The target is an iron-sulfur cluster biosynthesis family protein from Scopulibacillus.

Target sequence: MDIKFTNKAKEIIKGKLKENTASGFLKLIYDTVGCGCVNDGVIHLAYVSEIEPDDIRVDTNEWPVYIQAQFEIYYNEEMTIDYLDKYQCFQLKSPNQIMNPRMKWVKS

Starting nanobody, numbered sequentially along the chain: QVQLQESGGGLVQAGGSLRLSCAASGYSISNLDMGWYRQAPGKEREFVAAISTDGNAGYADSVKGRFTISRDNAKNTVYLQMNSLKPEDTAVYYCAAEDPYREDSEYWGQGTQVTVSS

In silico complex, binder last:
Amino acid sequence: MDIKFTNKAKEIIKGKLKENTASGFLKLIYDTVGCGCVNDGVIHLAYVSEIEPDDIRVDTNEWPVYIQAQFEIYYNEEMTIDYLDKYQCFQLKSPNQIMNPRMKWVKS
Amino acid sequence: QVQLQESGGGLVQAGGSLRLSCAASGYSISNLDMGWYRQAPGKEREFVAAISTDGNAGYADSVKGRFTISRDNAKNTVYLQMNSLKPEDTAVYYCAAEDPYREDSEYWGQGTQVTVSS
Repeated sequence: MDIKFTNKAKEIIKGKLKENTASGFLKLIYDTVGCGCVNDGVIHLAYVSEIEPDDIRVDTNEWPVYIQAQFEIYYNEEMTIDYLDKYQCFQLKSPNQIMNPRMKWVKS
Repeated sequence: QVQLQESGGGLVQAGGSLRLSCAASGYSISNLDMGWYRQAPGKEREFVAAISTDGNAGYADSVKGRFTISRDNAKNTVYLQMNSLKPEDTAVYYCAAEDPYREDSEYWGQGTQVTVSS
């Protein structure tokens, strides 16, 4: 699995990290809340205070990103995290598809 | 194919307000990101405002605090409320739509003229 941040996404995340005083981790969270079907989950980009023991660490072109092992199959082998100024949100995409065109930032 | 029809343009004095409408047909805007762009004579078309399918809105710095984009999915219509208008807001305003899951999907209206006199 390979994850890259665009220059714009790096800039935005650096700004968000400067606003935090606590140490934490970047994590892609497959969120199934609001639907009863696991296949209809929504991916969020989160800054979390702790990770689970079986979370998968993915090295990137900037920060490590963690993913939930149980949801690994919902991710592609190659992914890019971008930021869209006109919608003020992130985007998760692969070479062949847009996985989440409007990906929220969540602080926990 | 979605087709877009702008209305509500016209002549207004500086400091005034206008509300632009963009009526869509042929496809539901509930699945589309919608936006407003403008082009003044001799200039490139520039971004004004956009609103996602989820209702998240973004604005160009030059219009933040003065313009508000909104959508009414039941009426298949997008609006641009323009307050505190300035002469530099004079342009043809275009409604645009795109499918968030398809990078090359852009649809454009024919534009409506907004003229702000001093």

All structures and binding outcomes here are computed predictions, not measurements.

Problem: What do S52→A and D54→I in the binder's CDR2 do?

Solution: Predicted affinity rises sharply, and this variant becomes the current lead. The starting design has no reliable binding pose, whereas A52 now rests against target Y87 and R102, and I54 against target C89, R102 and K104. Nonpolar side chains plausibly suit the tyrosine ring and the hydrocarbon stems of arginine and lysine, though neither substitution is tested alone.

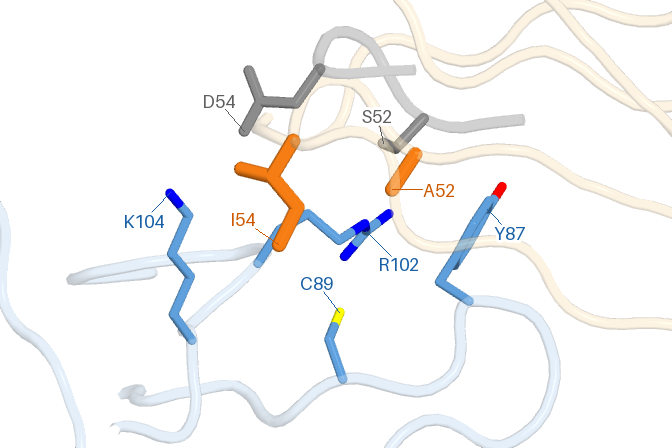
S52→A and D54→I, with old side chains gray, new ones orange, and target Y87, C89, R102 and K104 blue. These views use one predicted model apiece and draw its polar contacts as dashes; the text counts only contacts that most of the models share.

Problem: How do P100→Y and E103→V in CDR3 fare?

Solution: The pair underperforms in silico and is dropped. Binder P100 touches target P101 and R102; tyrosine keeps P101 but trades R102 for I98. Binder position 103 makes no lasting contact either way, so losing the R102 contact, or proline's rigidity, may be the cost.

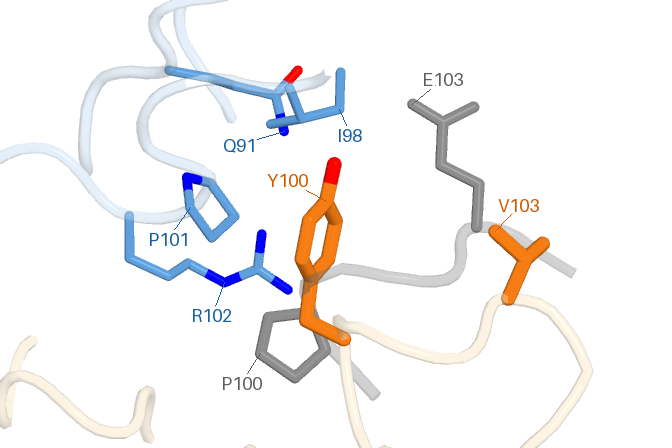
P100→Y and E103→V with target Q91, I98, P101 and R102.

Problem: What follows from D33→L in CDR1?

Solution: Predicted affinity falls steeply, so D33 stays. The aspartate lies against target Y87 and forms a salt bridge with target R102. Leucine cannot pair with that positive charge, which may be why no convincing complex emerges.

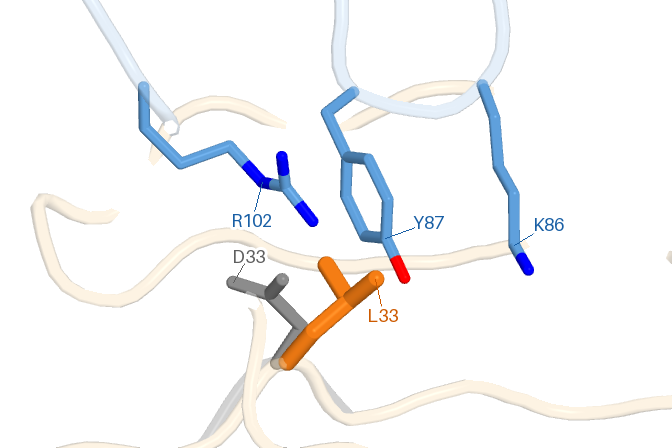
D33→L overlaid on the lead's pose, with target K86, Y87 and R102.

Problem: What if N56→R in CDR2 accompanies Y101→F in CDR3?

Solution: Predicted affinity is far lower, and both are discarded. Binder N56 hydrogen-bonds to the backbone of target Q88 and touches C89, while binder Y101 meets target P101. The variant has no dependable pose. Arginine may be too long to preserve the backbone bond, but the two effects cannot be separated.

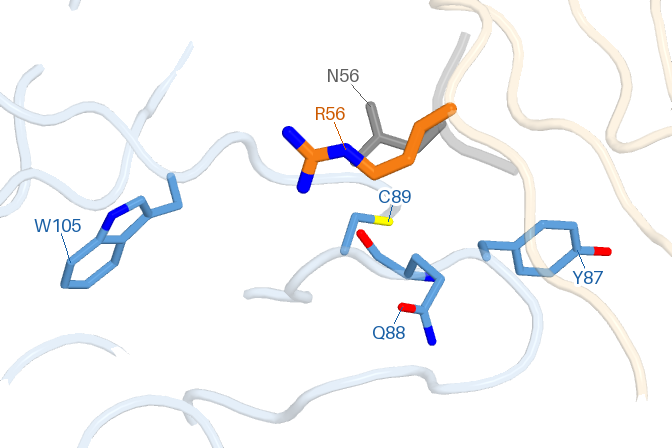
N56→R placed on the lead's pose, with target Y87, Q88, C89 and W105.

Problem: How does CDR2 respond to A50→Y and A52→T?

Solution: The variant greatly underperforms in silico, and the current lead stands. Binder A50 sits against target K86 and Y87, and A52 against target Y87 and R102. With both enlarged, the pose becomes uncertain, suggesting little spare room around Y87.

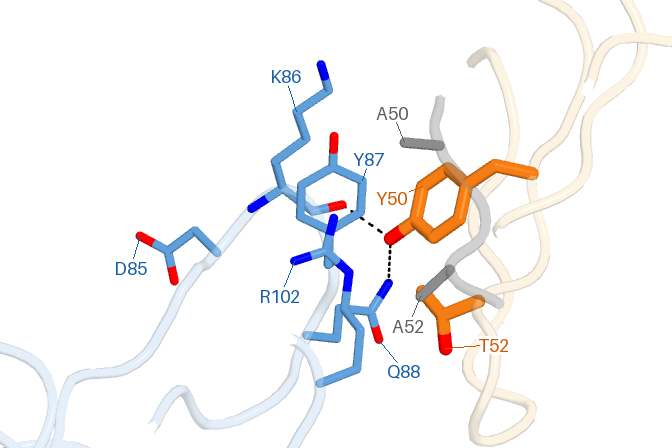
A50→Y and A52→T near target K86, Y87 and R102.

Problem: What comes of I54→Y in CDR2 with E98→Y in CDR3?

Solution: A large fall in predicted affinity rules out the pair. Binder I54 contacts target C89, R102 and K104, and binder E98 hydrogen-bonds to target Y87. The variant finds no clear placement; ring bulk or the lost negative charge could be responsible.

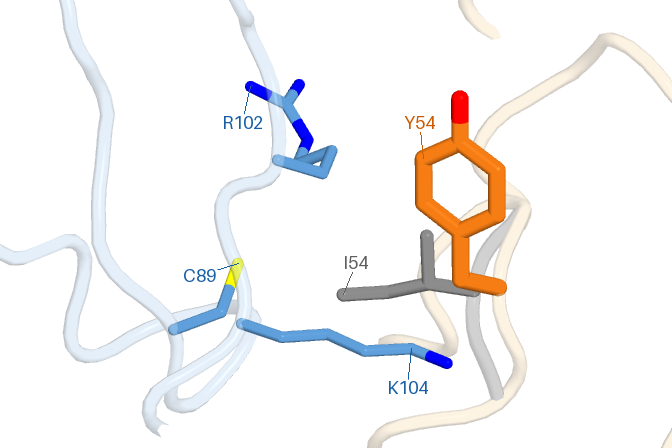
I54→Y superimposed on the lead's pose, with target C89, R102 and K104.

Problem: Where do A50→W and G58→T in CDR2 take the design?

Solution: Predicted affinity is much lower, and neither is kept. Binder A50 nestles against target K86 and Y87, while G58 only grazes target D85, K86 and Q88. Either larger residue could crowd this stretch, consistent with the absence of a reliable pose.

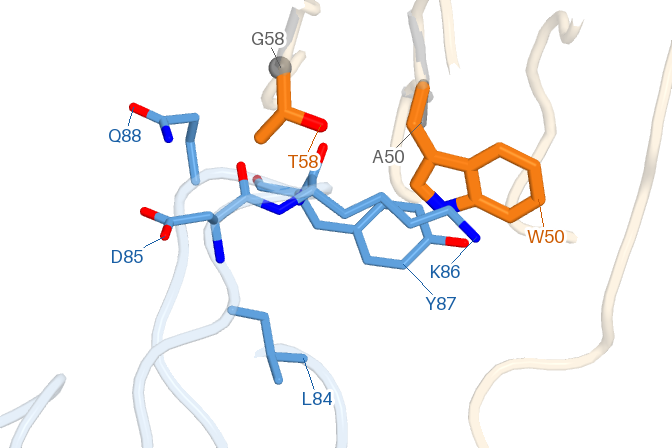
A50→W and G58→T overlaid on the lead's pose, with target L84 through Q88.

Problem: What does N56→I do alone?

Solution: It underperforms heavily in silico, so N56 remains. The pose is no longer well defined. Isoleucine's side chain cannot hydrogen-bond to the backbone of target Q88, suggesting that a nonpolar group beside target C89 is not enough.

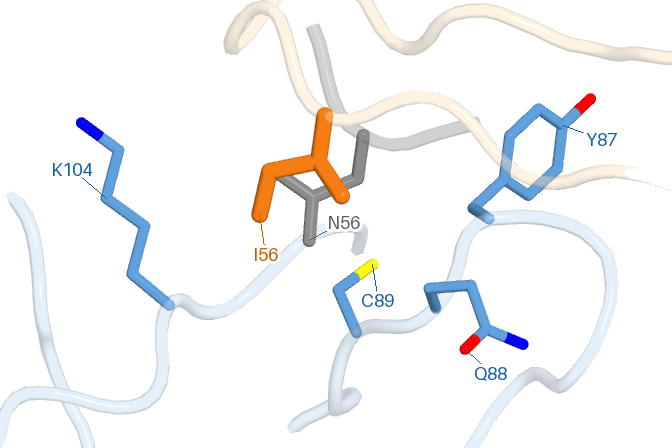
N56→I with target Y87, Q88, C89 and K104.

Problem: How does D33→T, a small polar replacement, compare with the current lead?

Solution: Its predicted affinity is far lower, and it is set aside. Like leucine, threonine yields no trustworthy pose. Both lack a negative charge, which points to the salt bridge with target R102 as important.

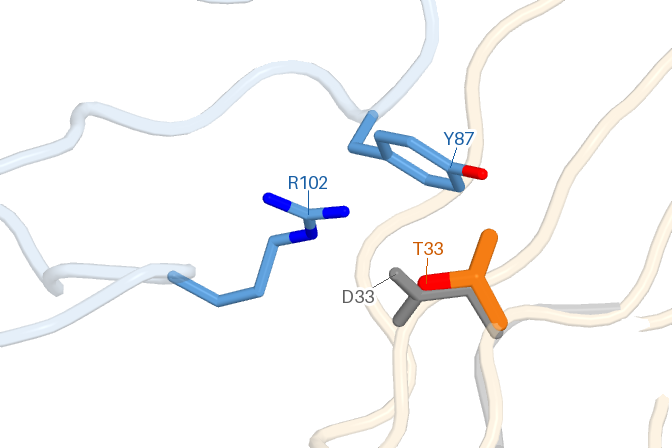
D33→T placed on the lead's pose, with target Y87 and R102.

Problem: What happens with G58→Q by itself?

Solution: Predicted affinity falls sharply, and glycine is retained. Binder G58 brushes target D85, K86 and Q88, but with glutamine the complex is uncertain. A side chain may not fit, or the binder may need glycine's backbone freedom.

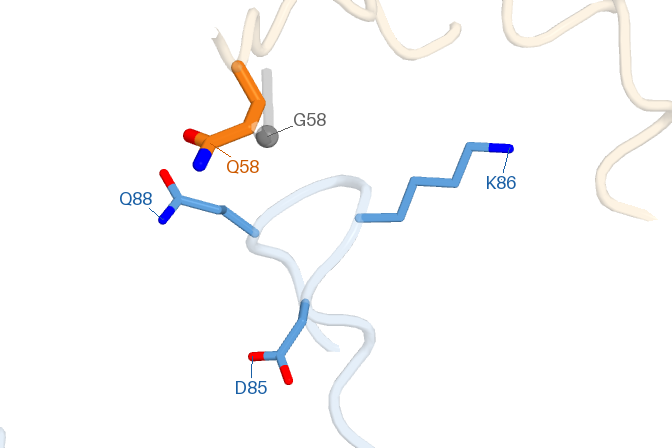
G58→Q beside target D85, K86 and Q88.

Problem: What about G58→H?

Solution: This round's variant also underperforms by a wide margin in silico and is dropped. A flat ring in place of glycine's light contact with the target gives no credible pose either, strengthening the inference that this position is best without a side chain.

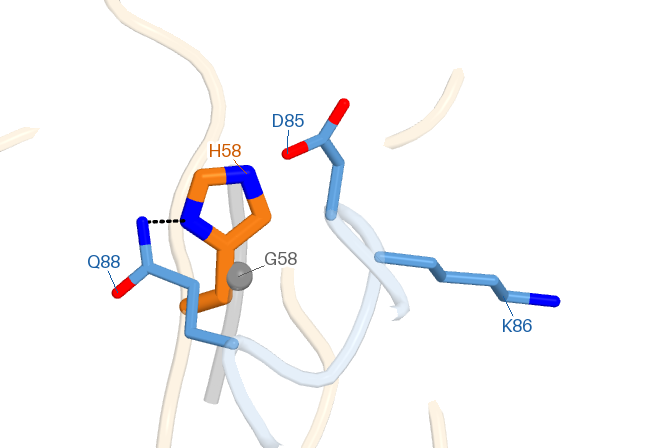
G58→H beside target D85, K86 and Q88.

Problem: What is the effect of A50→N?

Solution: Predicted affinity is much lower, so A50 stays. Asparagine keeps the contacts with target K86 and Y87 and adds a hydrogen bond to the K86 backbone, but binder N56 loses touch with target C89. The larger residue may shift CDR2, showing how a new bond can come with a cost elsewhere.

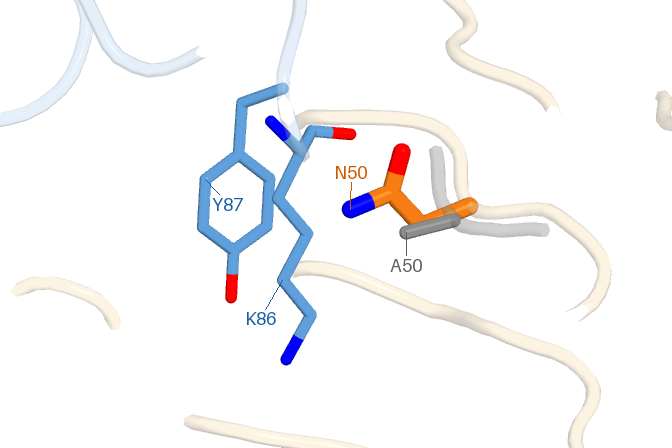
A50→N with target K86 and Y87.

Problem: How does CDR3 take P100→D?

Solution: Predicted affinity falls a long way, and proline is kept. Its contacts with target P101 and R102 give way to an unresolved binding mode. Although aspartate could in principle attract the arginine, proline's shape and rigidity seem to matter more.

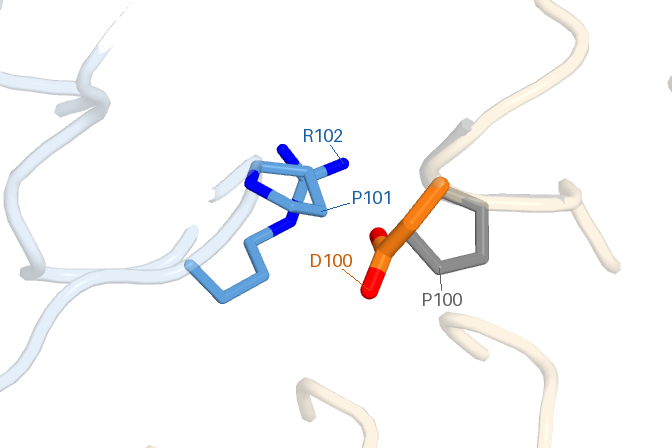
P100→D overlaid on the lead's pose, with target P101 and R102.

Problem: What do A50→L and A57→S do together in CDR2?

Solution: They underperform severely in silico, leaving the current lead unchanged. Binder A50 lies against target K86 and Y87, and A57 skims target K86 through Q88; the variant cannot be placed reliably. Crowding at position 50 would fit the earlier rounds, though serine may contribute.

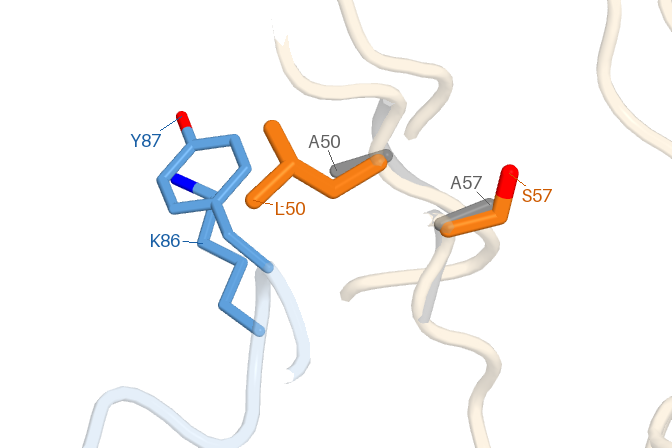
A50→L and A57→S superimposed on the lead's pose, with target K86 and Y87.

Problem: What results from Y101→W in CDR3?

Solution: Predicted affinity rises, making this the current lead. Binder Y101 contacts only target P101, whereas tryptophan also reaches target I98 and M99. The larger ring system probably covers more of this hydrophobic patch.

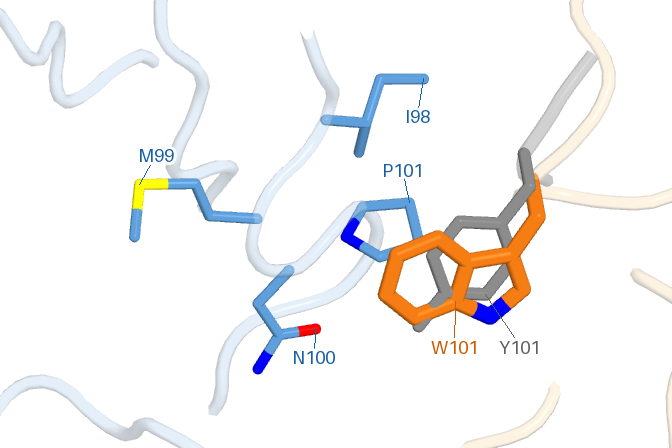
Y101→W with target I98, M99, N100 and P101.

Problem: How do T53→I and G55→D in CDR2 play out?

Solution: The pair outperforms the current lead in silico and is carried forward. Binder T53 hardly reaches target R102, while isoleucine settles against it. Binder position 55 has no persistent contact before or after. Closer packing on R102 is a plausible reason, but neither substitution is isolated.

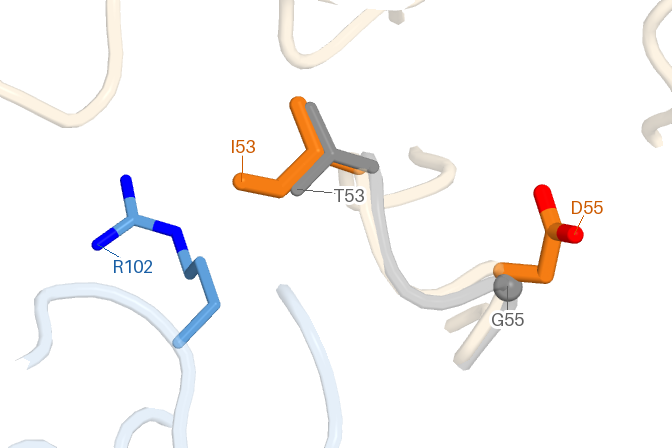
T53→I and G55→D with target R102.

Problem: What if N56→L in CDR2 is combined with E98→W in CDR3?

Solution: Predicted affinity falls steeply, and neither is adopted. In the current lead, binder E98 forms salt bridges with target K86 and R102 and hydrogen-bonds to Y87, while binder N56 bonds to the backbone of target Q88. The variant lacks a convincing pose, probably because hydrophobic replacements cannot sustain these polar links.

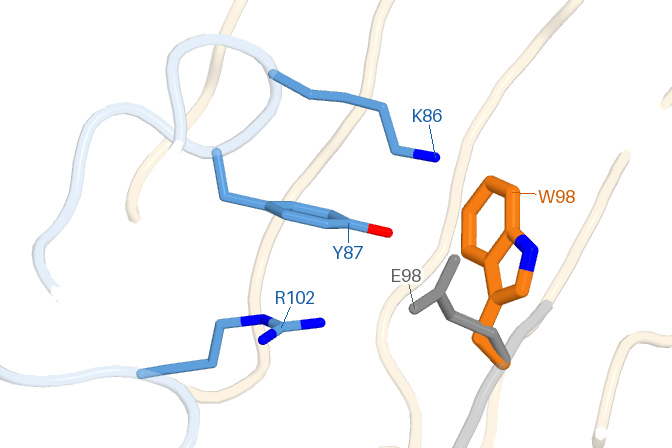
E98→W overlaid on the lead's pose, with target K86, Y87 and R102.

The best design overall carries S52→A, T53→I, D54→I, G55→D and Y101→W. It far outperforms the start in silico and has a confidently modelled interface.

Final sequence: QVQLQESGGGLVQAGGSLRLSCAASGYSISNLDMGWYRQAPGKEREFVAAIAIIDNAGYADSVKGRFTISRDNAKNTVYLQMNSLKPEDTAVYYCAAEDPWREDSEYWGQGTQVTVSS

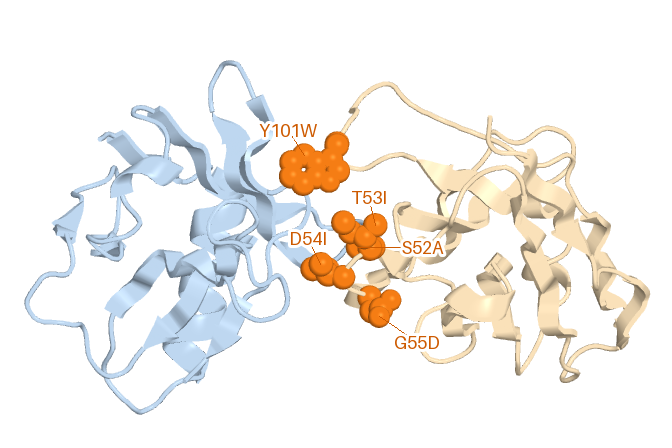
The final complex, with the target pale blue, the binder pale orange and side chains that differ from the start as orange spheres.

The predictions favor a binder that surrounds target K86, Y87 and R102 with complementary charge and close packing. Acidic residues at binder positions 33 and 98 supply the salt bridges, and alanines at 50 and 52 fit against target Y87. From the binder's framework, Y37 hydrogen-bonds to target K86 and F47 leans on it. Binder N56 provides a hydrogen bond to the backbone of target Q88.

Nonpolar side chains are favored at particular spots: binder I53 and I54 along target R102, binder P100 against target P101 and R102, and binder W101 over target I98, M99 and P101.

On the binder, the predictions argue against removing the charge at 33, enlarging A50, giving G58 a side chain, or replacing N56 or P100. Aromatic residues at 98 also look unfavorable, although they are tested only alongside other substitutions.